Scientist: The target is a HicB-like antitoxin domain-containing protein from Hyphomicrobiales.

Target sequence: MFRYYAIVRKDEGSAFGIEFPDFPCVFSAADEEKDIVAKAIEALQLYFEDVDKYPQPTSYDTLVSRTEIKQSLAEGAFLISVPLIVNDTEVVRANVTFERGLLNAIDNAAKTRGLSRSAFLANAAKHEIET

Starting nanobody, numbered sequentially rather than by an antibody scheme: QVQLVESGGGSVQAGGSLRLSCAASGTTSGIVTVGWFRQAPGKEREGVAALRVRRGKTYYADSVKGRFTVSLDNAKNTVYLQMNSLKPEDTALYYCAAAERYGTEFLSPSYYAYWGQGTQVTVSA

Predicted starting complex, target first:
């Protein structure tokens, strides 16, 4: 799993613009502040459908030393850390242990939603990682 | 610069088929996405289909899903739109467009930087 910085900017009368210093050709936008991270993740996932190599994320200290980043921050832009799960869809078996009461609750919640135990757990973990 | 030229438009009866072509020339190595758009008289330009060039992943508007297929011939730098089961409401000027950016708005005209001249498709009842 990687974390890449995005720079977010809102000009008056527009959506939040989302750009990535590590990926100059990747852009996204969000109409509301609460959707910024989800939109950023979606854009990176689309990029990595086409590109197999995950670059080393640029550190905060390196980014804020750049003149263009300093200027953007001074103009009201801000940095966010965007989580990205590596796009490797090979299914592997894993063994896990739960307290009995929690596992029962997991299975009941999965059944209520029409999901397998594995699908429920994967969805929950992905949500926790991406928030 | 990228130049896009559409061809293959014409008139067909409802239920018929047409295949549109979009030939790309110029510096095409940076193209990430090719889209097809259409504009009927008095209406706004709307997205029809899109294709991610490198891996060939395709996207369709709901109104054409299952009837239209977009494909790519890399050797000819040409994208095709196969239109089957055509309806009178598919009548429009069809445009091909290309983008050099990654993003999520495949069916929005503002996503695309390069545009062809359009080719007319007319479907009679």
């Amino acid at each position: 799993m990687f974390r890449y910085y995005a720079i977010v900017r809102k000009d008056e009368g527009s959506a939040f613009g989302i750009e990535f210093p590590d990926f100059p050709c990747v852009f996204s936008a969000a109409d509301e502040e609460k959707d910024i991270v989800a939109k950023a993740i979606e854009a990176l996932q689309l990029y990595f459908e086409d590109v197999d190599k995950y670059p080393q994320p640029t550190s905060y200290d390196t980014l804020v030393s750049r003149t263009e980043i300093k200027q953007s921050l001074a103009e009201g832009a801000f940095l966010i850390s965007v989580p990205l799960i590596v796009n490797d869809t090979e299914v592997v078996r894993a063994n896990v242990t739960f307290e009995r009461g929690l596992l029962n609750a997991i299975d009941n919640a999965a059944k209520t939603r029409g999901l397998s135990r594995s699908a429920f757990l994967a969805n929950a973990a992905k949500h926790e990682i991406e928030t | 610069q990228v130049q896009l030229v559409e061809s293959g438009g014409g008139s067909v009866q409802a239920g018929g088929s047409l295949r549109l072509s979009c030939a790309a020339s110029g510096t095409t190595s940076g193209i990430v996405t090719v889209g097809w758009f259409r504009q009927a008289p008095g209406k706004e330009r709307e997205g029809v289909a899109a294709l991610r060039v490198r891996r060939g992943k395709t996207y369709y508007a709901d109104s054409v899903k299952g009837r239209f297929t977009v494909s790519l011939d890399n050797a000819k730098n040409t994208v095709y739109l196969q239109m089957n089961s055509l309806k009178p409401e598919d009548t429009a000027l069809y445009y091909c467009a290309a983008a050099e950016r990654y993003g999520t708005e495949f069916l929005s005209p503002s996503y695309y930087a390069y545009w062809g001249q359009g080719t007319q498709v007319t479907v009679s009842a």

Colleague: All structures and binding effects here are computed predictions, not experimental measurements.

Scientist: The binder's R55, in CDR2, rests against target E49 and hydrogen-bonds to its backbone, while A99, in CDR3, has no lasting target contact. What's the verdict on R55K+A99I?

Colleague: Neutral. Predicted binding is about the same, so the starting design remains the reference. K55 loses the packing but keeps the hydrogen bond, which may be enough, and I99 doesn't engage the target.

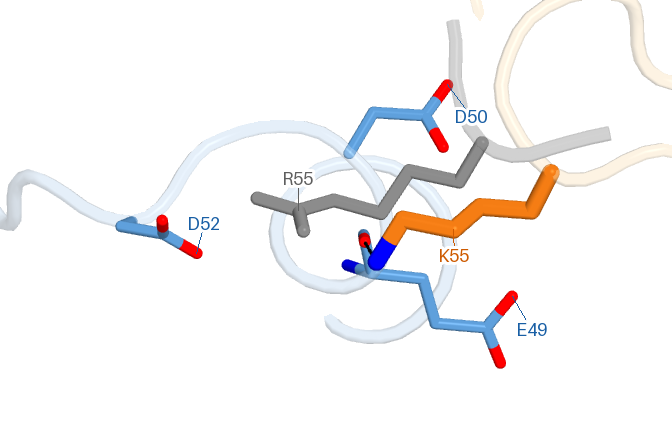
R55K is shown with target E49, D50 and D52, the old side chain in gray, the new in orange and target residues in blue. In every panel, a dashed line is a polar contact in that particular model; a bond that most other predictions lack is treated as absent in the text.

Scientist: T104, in CDR3, lies against E42 and A43 on a target helix. Does T104S enhance binding?

Colleague: No, computed binding is essentially unaltered. Serine hydrogen-bonds to target S28 and E42, and binder E105 gains a salt bridge to target K39, but the packing against A43 goes. Those changes may cancel out.

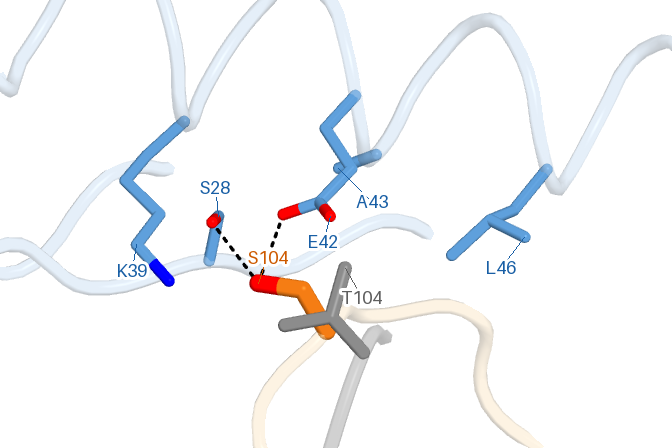
T104S is shown with target S28, K39, E42, A43 and L46.

Scientist: CDR3's Y102 makes backbone-to-backbone hydrogen bonds with target C25 and F27. It also nestles against target C25, V26, L46, Y47 and D50, and hydrogen-bonds to D50. What is the net effect of Y102N?

Colleague: A net loss in predicted binding. No reliable bound arrangement emerges, so the new contacts are unknown. Asparagine is probably too small and polar to replace a ring spanning the target's loop and helix.

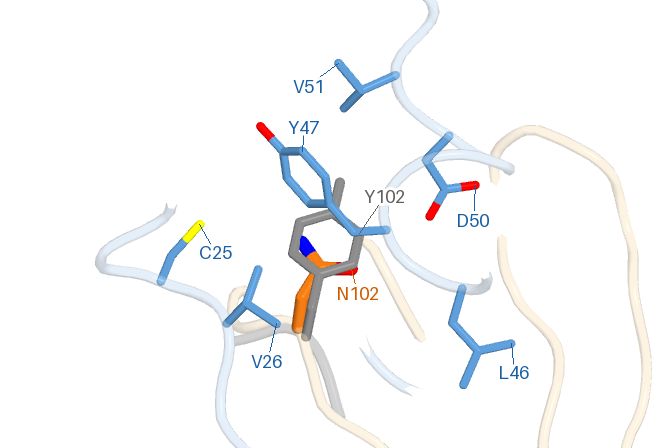
Y102N is shown with target C25, V26, L46, Y47 and D50.

Scientist: S110, also in CDR3, makes no consistent contact with the target. What is the expected outcome of S110G?

Colleague: Probably unchanged binding. Glycine makes none either, so the serine side chain seems dispensable.

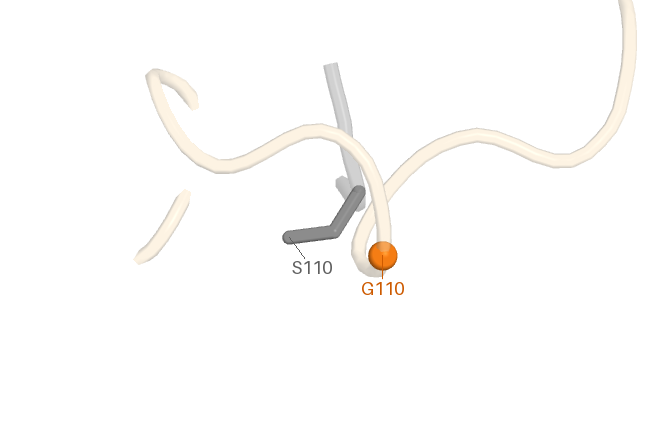
S110G is shown, with no target residue near enough to draw.

Scientist: Binder R55 contacts target E49, and binder Y102 spans the loop and helix. How would you characterise R55Y+Y102L?

Colleague: Unfavourable: modelled binding suffers, and the mutant can't be placed on the target with confidence. Leucine lacks tyrosine's ring and hydroxyl, a plausible cause, but the two substitutions' effects can't be separated.

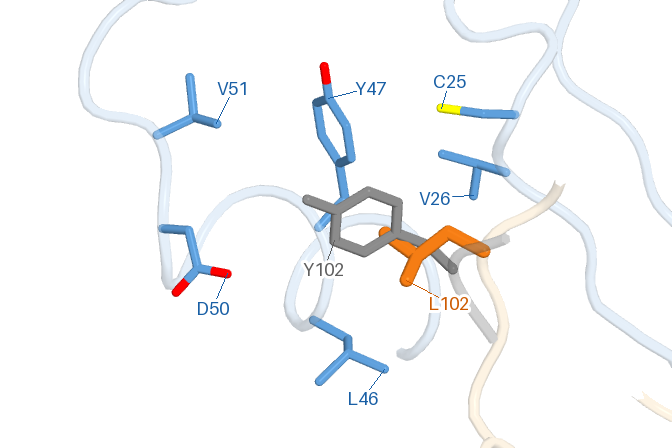
Y102L is shown with target C25, V26, L46, Y47 and D50.

Scientist: G103, in CDR3, only grazes target F27 and L46. Would G103F be expected to raise or lower binding?

Colleague: Raise it, most likely by a lot, and this mutant becomes the reference. F103 still only brushes those residues, though binder Y111 now settles against target F27. Phenylalanine may stiffen CDR3 and help cover that hydrophobic patch, but its direct contacts hardly explain so large a gain.

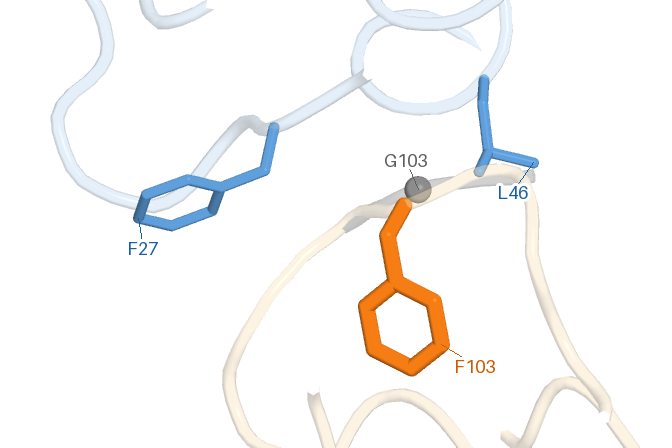
G103F is shown with target F27 and L46.

Scientist: Binder R55 still leans on target E49 and bonds to its backbone. What's the verdict on R55N?

Colleague: Favourable: predicted binding improves, and the reference now carries R55N+G103F. N55 hydrogen-bonds to E49, while binder E105 comes to rest against target S28 and A29, bonding to the A29 backbone. The gain may owe more to that better seating of CDR3 on the target's strand than to asparagine's own contact.

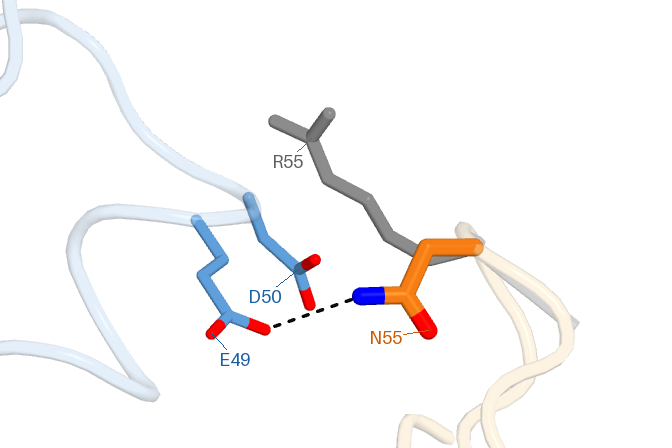
R55N is shown with target E49 and D50.

Scientist: In this reference, binder Y102 keeps its packing and its bonds to target C25, F27 and D50. Does Y102N enhance binding here?

Colleague: No, it sharply reduces computed binding, again leaving no trustworthy placement. The adopted substitutions apparently can't compensate for losing the tyrosine.

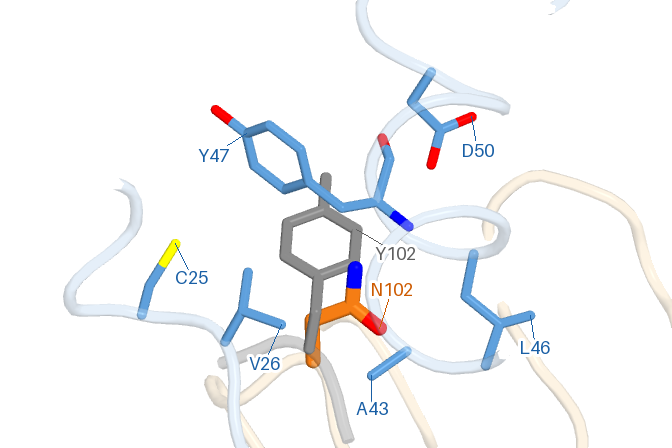
Y102N is shown with target C25, V26, A43, L46, Y47 and D50.

Scientist: A113, late in CDR3, has no stable target contact. What is the net effect of A113G?

Colleague: No appreciable effect is predicted. Glycine adds no contact, and the missing methyl group probably contributes little.

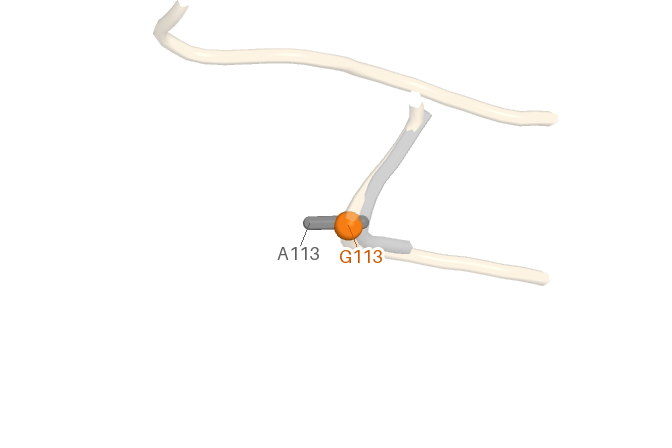
A113G is shown, with no target residue within drawing range.

Scientist: Back at binder Y102, lying against target V26, L46 and Y47 and bonded to D50, what is the expected outcome of Y102I?

Colleague: Probably much diminished binding, with no dependable model of the complex. Hydrophobicity alone seems insufficient: branched isoleucine offers neither a flat ring nor a hydroxyl.

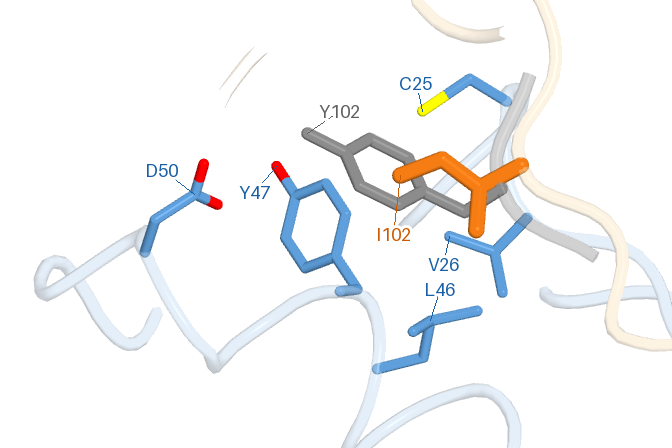
Y102I is shown with target C25, V26, L46, Y47 and D50.

Scientist: Y59, in CDR2, makes only glancing contact with target L46. How would you characterise Y59V?

Colleague: Strongly unfavourable for predicted binding. Valine has no persistent target contact, but losing so light a touch doesn't explain the drop. The tyrosine might support the neighbouring binding loops.

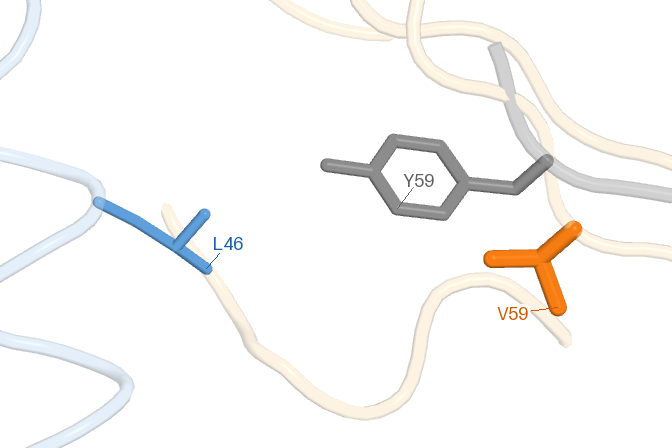
Y59V is shown with target L46.

Scientist: Binder Y59 skims target L46, while binder Y102 holds both loop and helix. Would Y59W+Y102P raise or lower binding?

Colleague: Lower it greatly, by prediction, and the bound geometry is uncertain. Proline removes the aromatic ring and the backbone NH, so it probably disrupts pairing with the target's loop. Tryptophan's share is unknown.

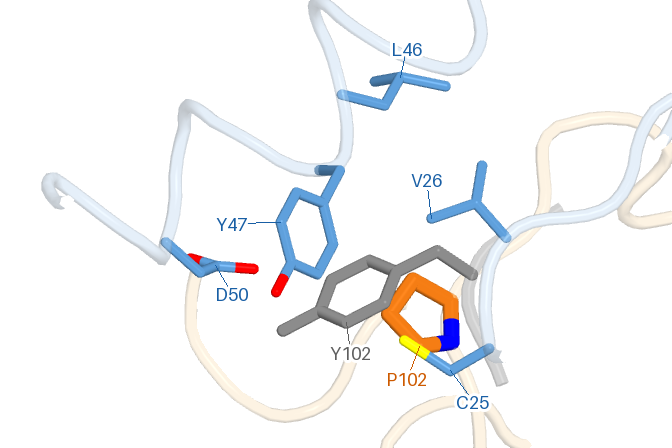
Y102P is shown with target C25, V26, L46, Y47 and D50.

Scientist: In the current reference, binder F103 sits against target F27. What's the verdict on F103L?

Colleague: Unfavourable, with far weaker modelled binding. Leucine only grazes target F27 and L46, and binder E105 loses its packing against target S28 and its bond to the A29 backbone. Since glycine also fares much worse than phenylalanine, the aromatic ring may help position this stretch of CDR3.

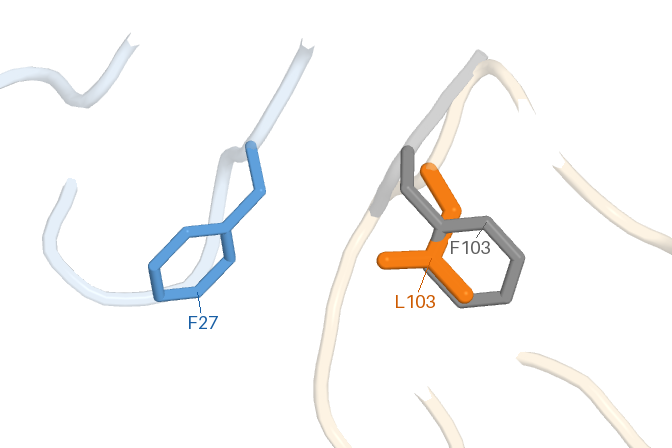
F103L is shown with target F27.

Scientist: In CDR3, R101 lies against target F27, and L107 has no regular target contact. Does R101V+L107F enhance binding?

Colleague: Yes, it enhances predicted binding, and both substitutions join the reference. V101 meets target C25 as well as F27, while F107 has no lasting target contact. Compact, nonpolar valine may suit that hydrophobic loop, or F107 may brace CDR3 internally; neither can be credited alone.

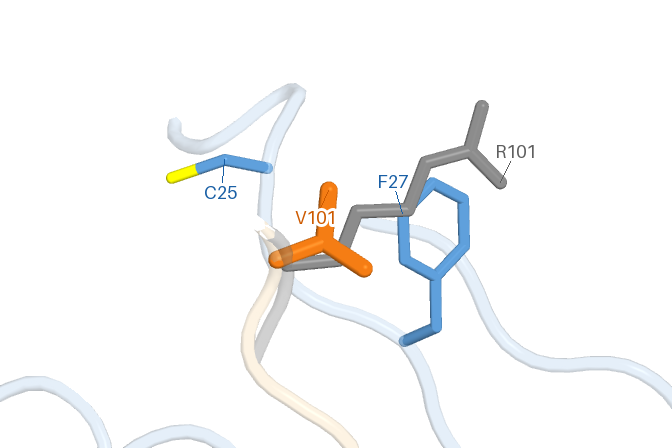
R101V is shown with target C25 and F27.

Scientist: Binder N55 hydrogen-bonds to target E49. What is the net effect of N55K?

Colleague: Essentially none on computed binding, so N55 stays. Lysine only brushes target E49 and D50, suggesting the hydrogen bond is dispensable here. The contacts don't explain why lysine matches arginine earlier and asparagine now, though the rest of the binder has changed.

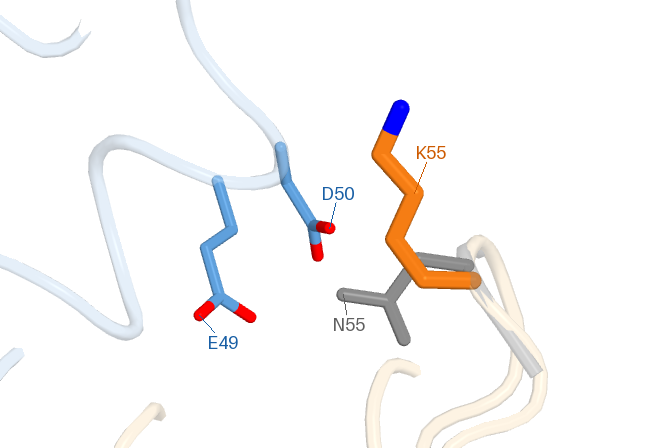
N55K is shown with target E49 and D50.

Scientist: Binder T104 now pairs backbones with target F27, hydrogen-bonds to S28, and fits against S28, E42, A43 and L46. What is the expected outcome of T104D?

Colleague: Probably far weaker binding. Aspartate keeps a bond to target S28 and forms a salt bridge with K39, but puts its negative charge beside E42. The binder shifts, and its E105 loses hold of target S28 and A29. Since uncharged serine is tolerated in the starting design, repulsion is the likely cause.

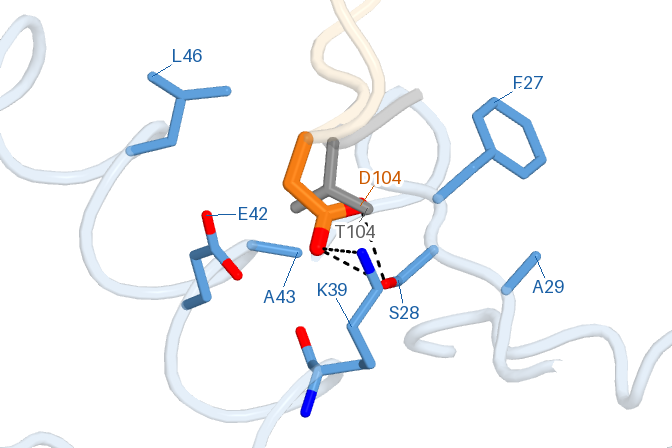
T104D is shown with target F27, S28, A29, K39, E42, A43 and L46.

Scientist: Which design comes out best overall?

Colleague: The one carrying R55N+R101V+G103F+L107F. It is predicted to bind far better than the start, with a confidently modelled interface.

Its sequence: QVQLVESGGGSVQAGGSLRLSCAASGTTSGIVTVGWFRQAPGKEREGVAALRVRNGKTYYADSVKGRFTVSLDNAKNTVYLQMNSLKPEDTALYYCAAAEVYFTEFFSPSYYAYWGQGTQVTVSA

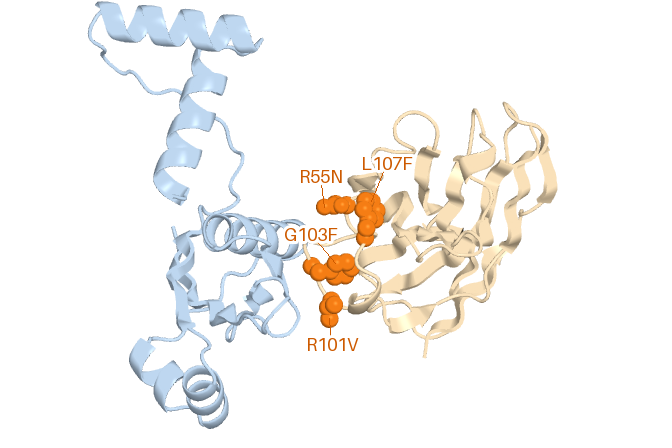
The whole final complex is shown with the target in pale blue, the binder in pale orange and side chains that differ from the start as orange spheres.

Scientist: So what does this target want from a binder?

Colleague: The predictions favour a CDR3 that hydrogen-bonds along the target's backbone between C25 and A29 while covering the adjacent helix. Tyrosine at binder position 102 anchors it, packing against target V26 and Y47 and bonding to D50. Phenylalanine is preferred at 103, joining binder V101 and Y111 around target F27, though valine's benefit is seen only together with F107. Position 104 suits a small, uncharged hydroxyl side chain. Beside it, binder E105 reaches target S28, A29 and K39, and binder F106 covers target L46.

CDR2 meets the target's acidic E49 and D50 through salt bridges from R52 and K57 and packing from R54, although no mutant tests those positions. At binder position 55, the predictions favour asparagine over arginine, with lysine comparable in the final design. Positions 110 and 113 each tolerate glycine.

The predictions argue against replacing the binder's Y102, trading its aromatic rings at 59 or 103 for smaller aliphatic side chains, or placing a negative charge at 104 beside target E42.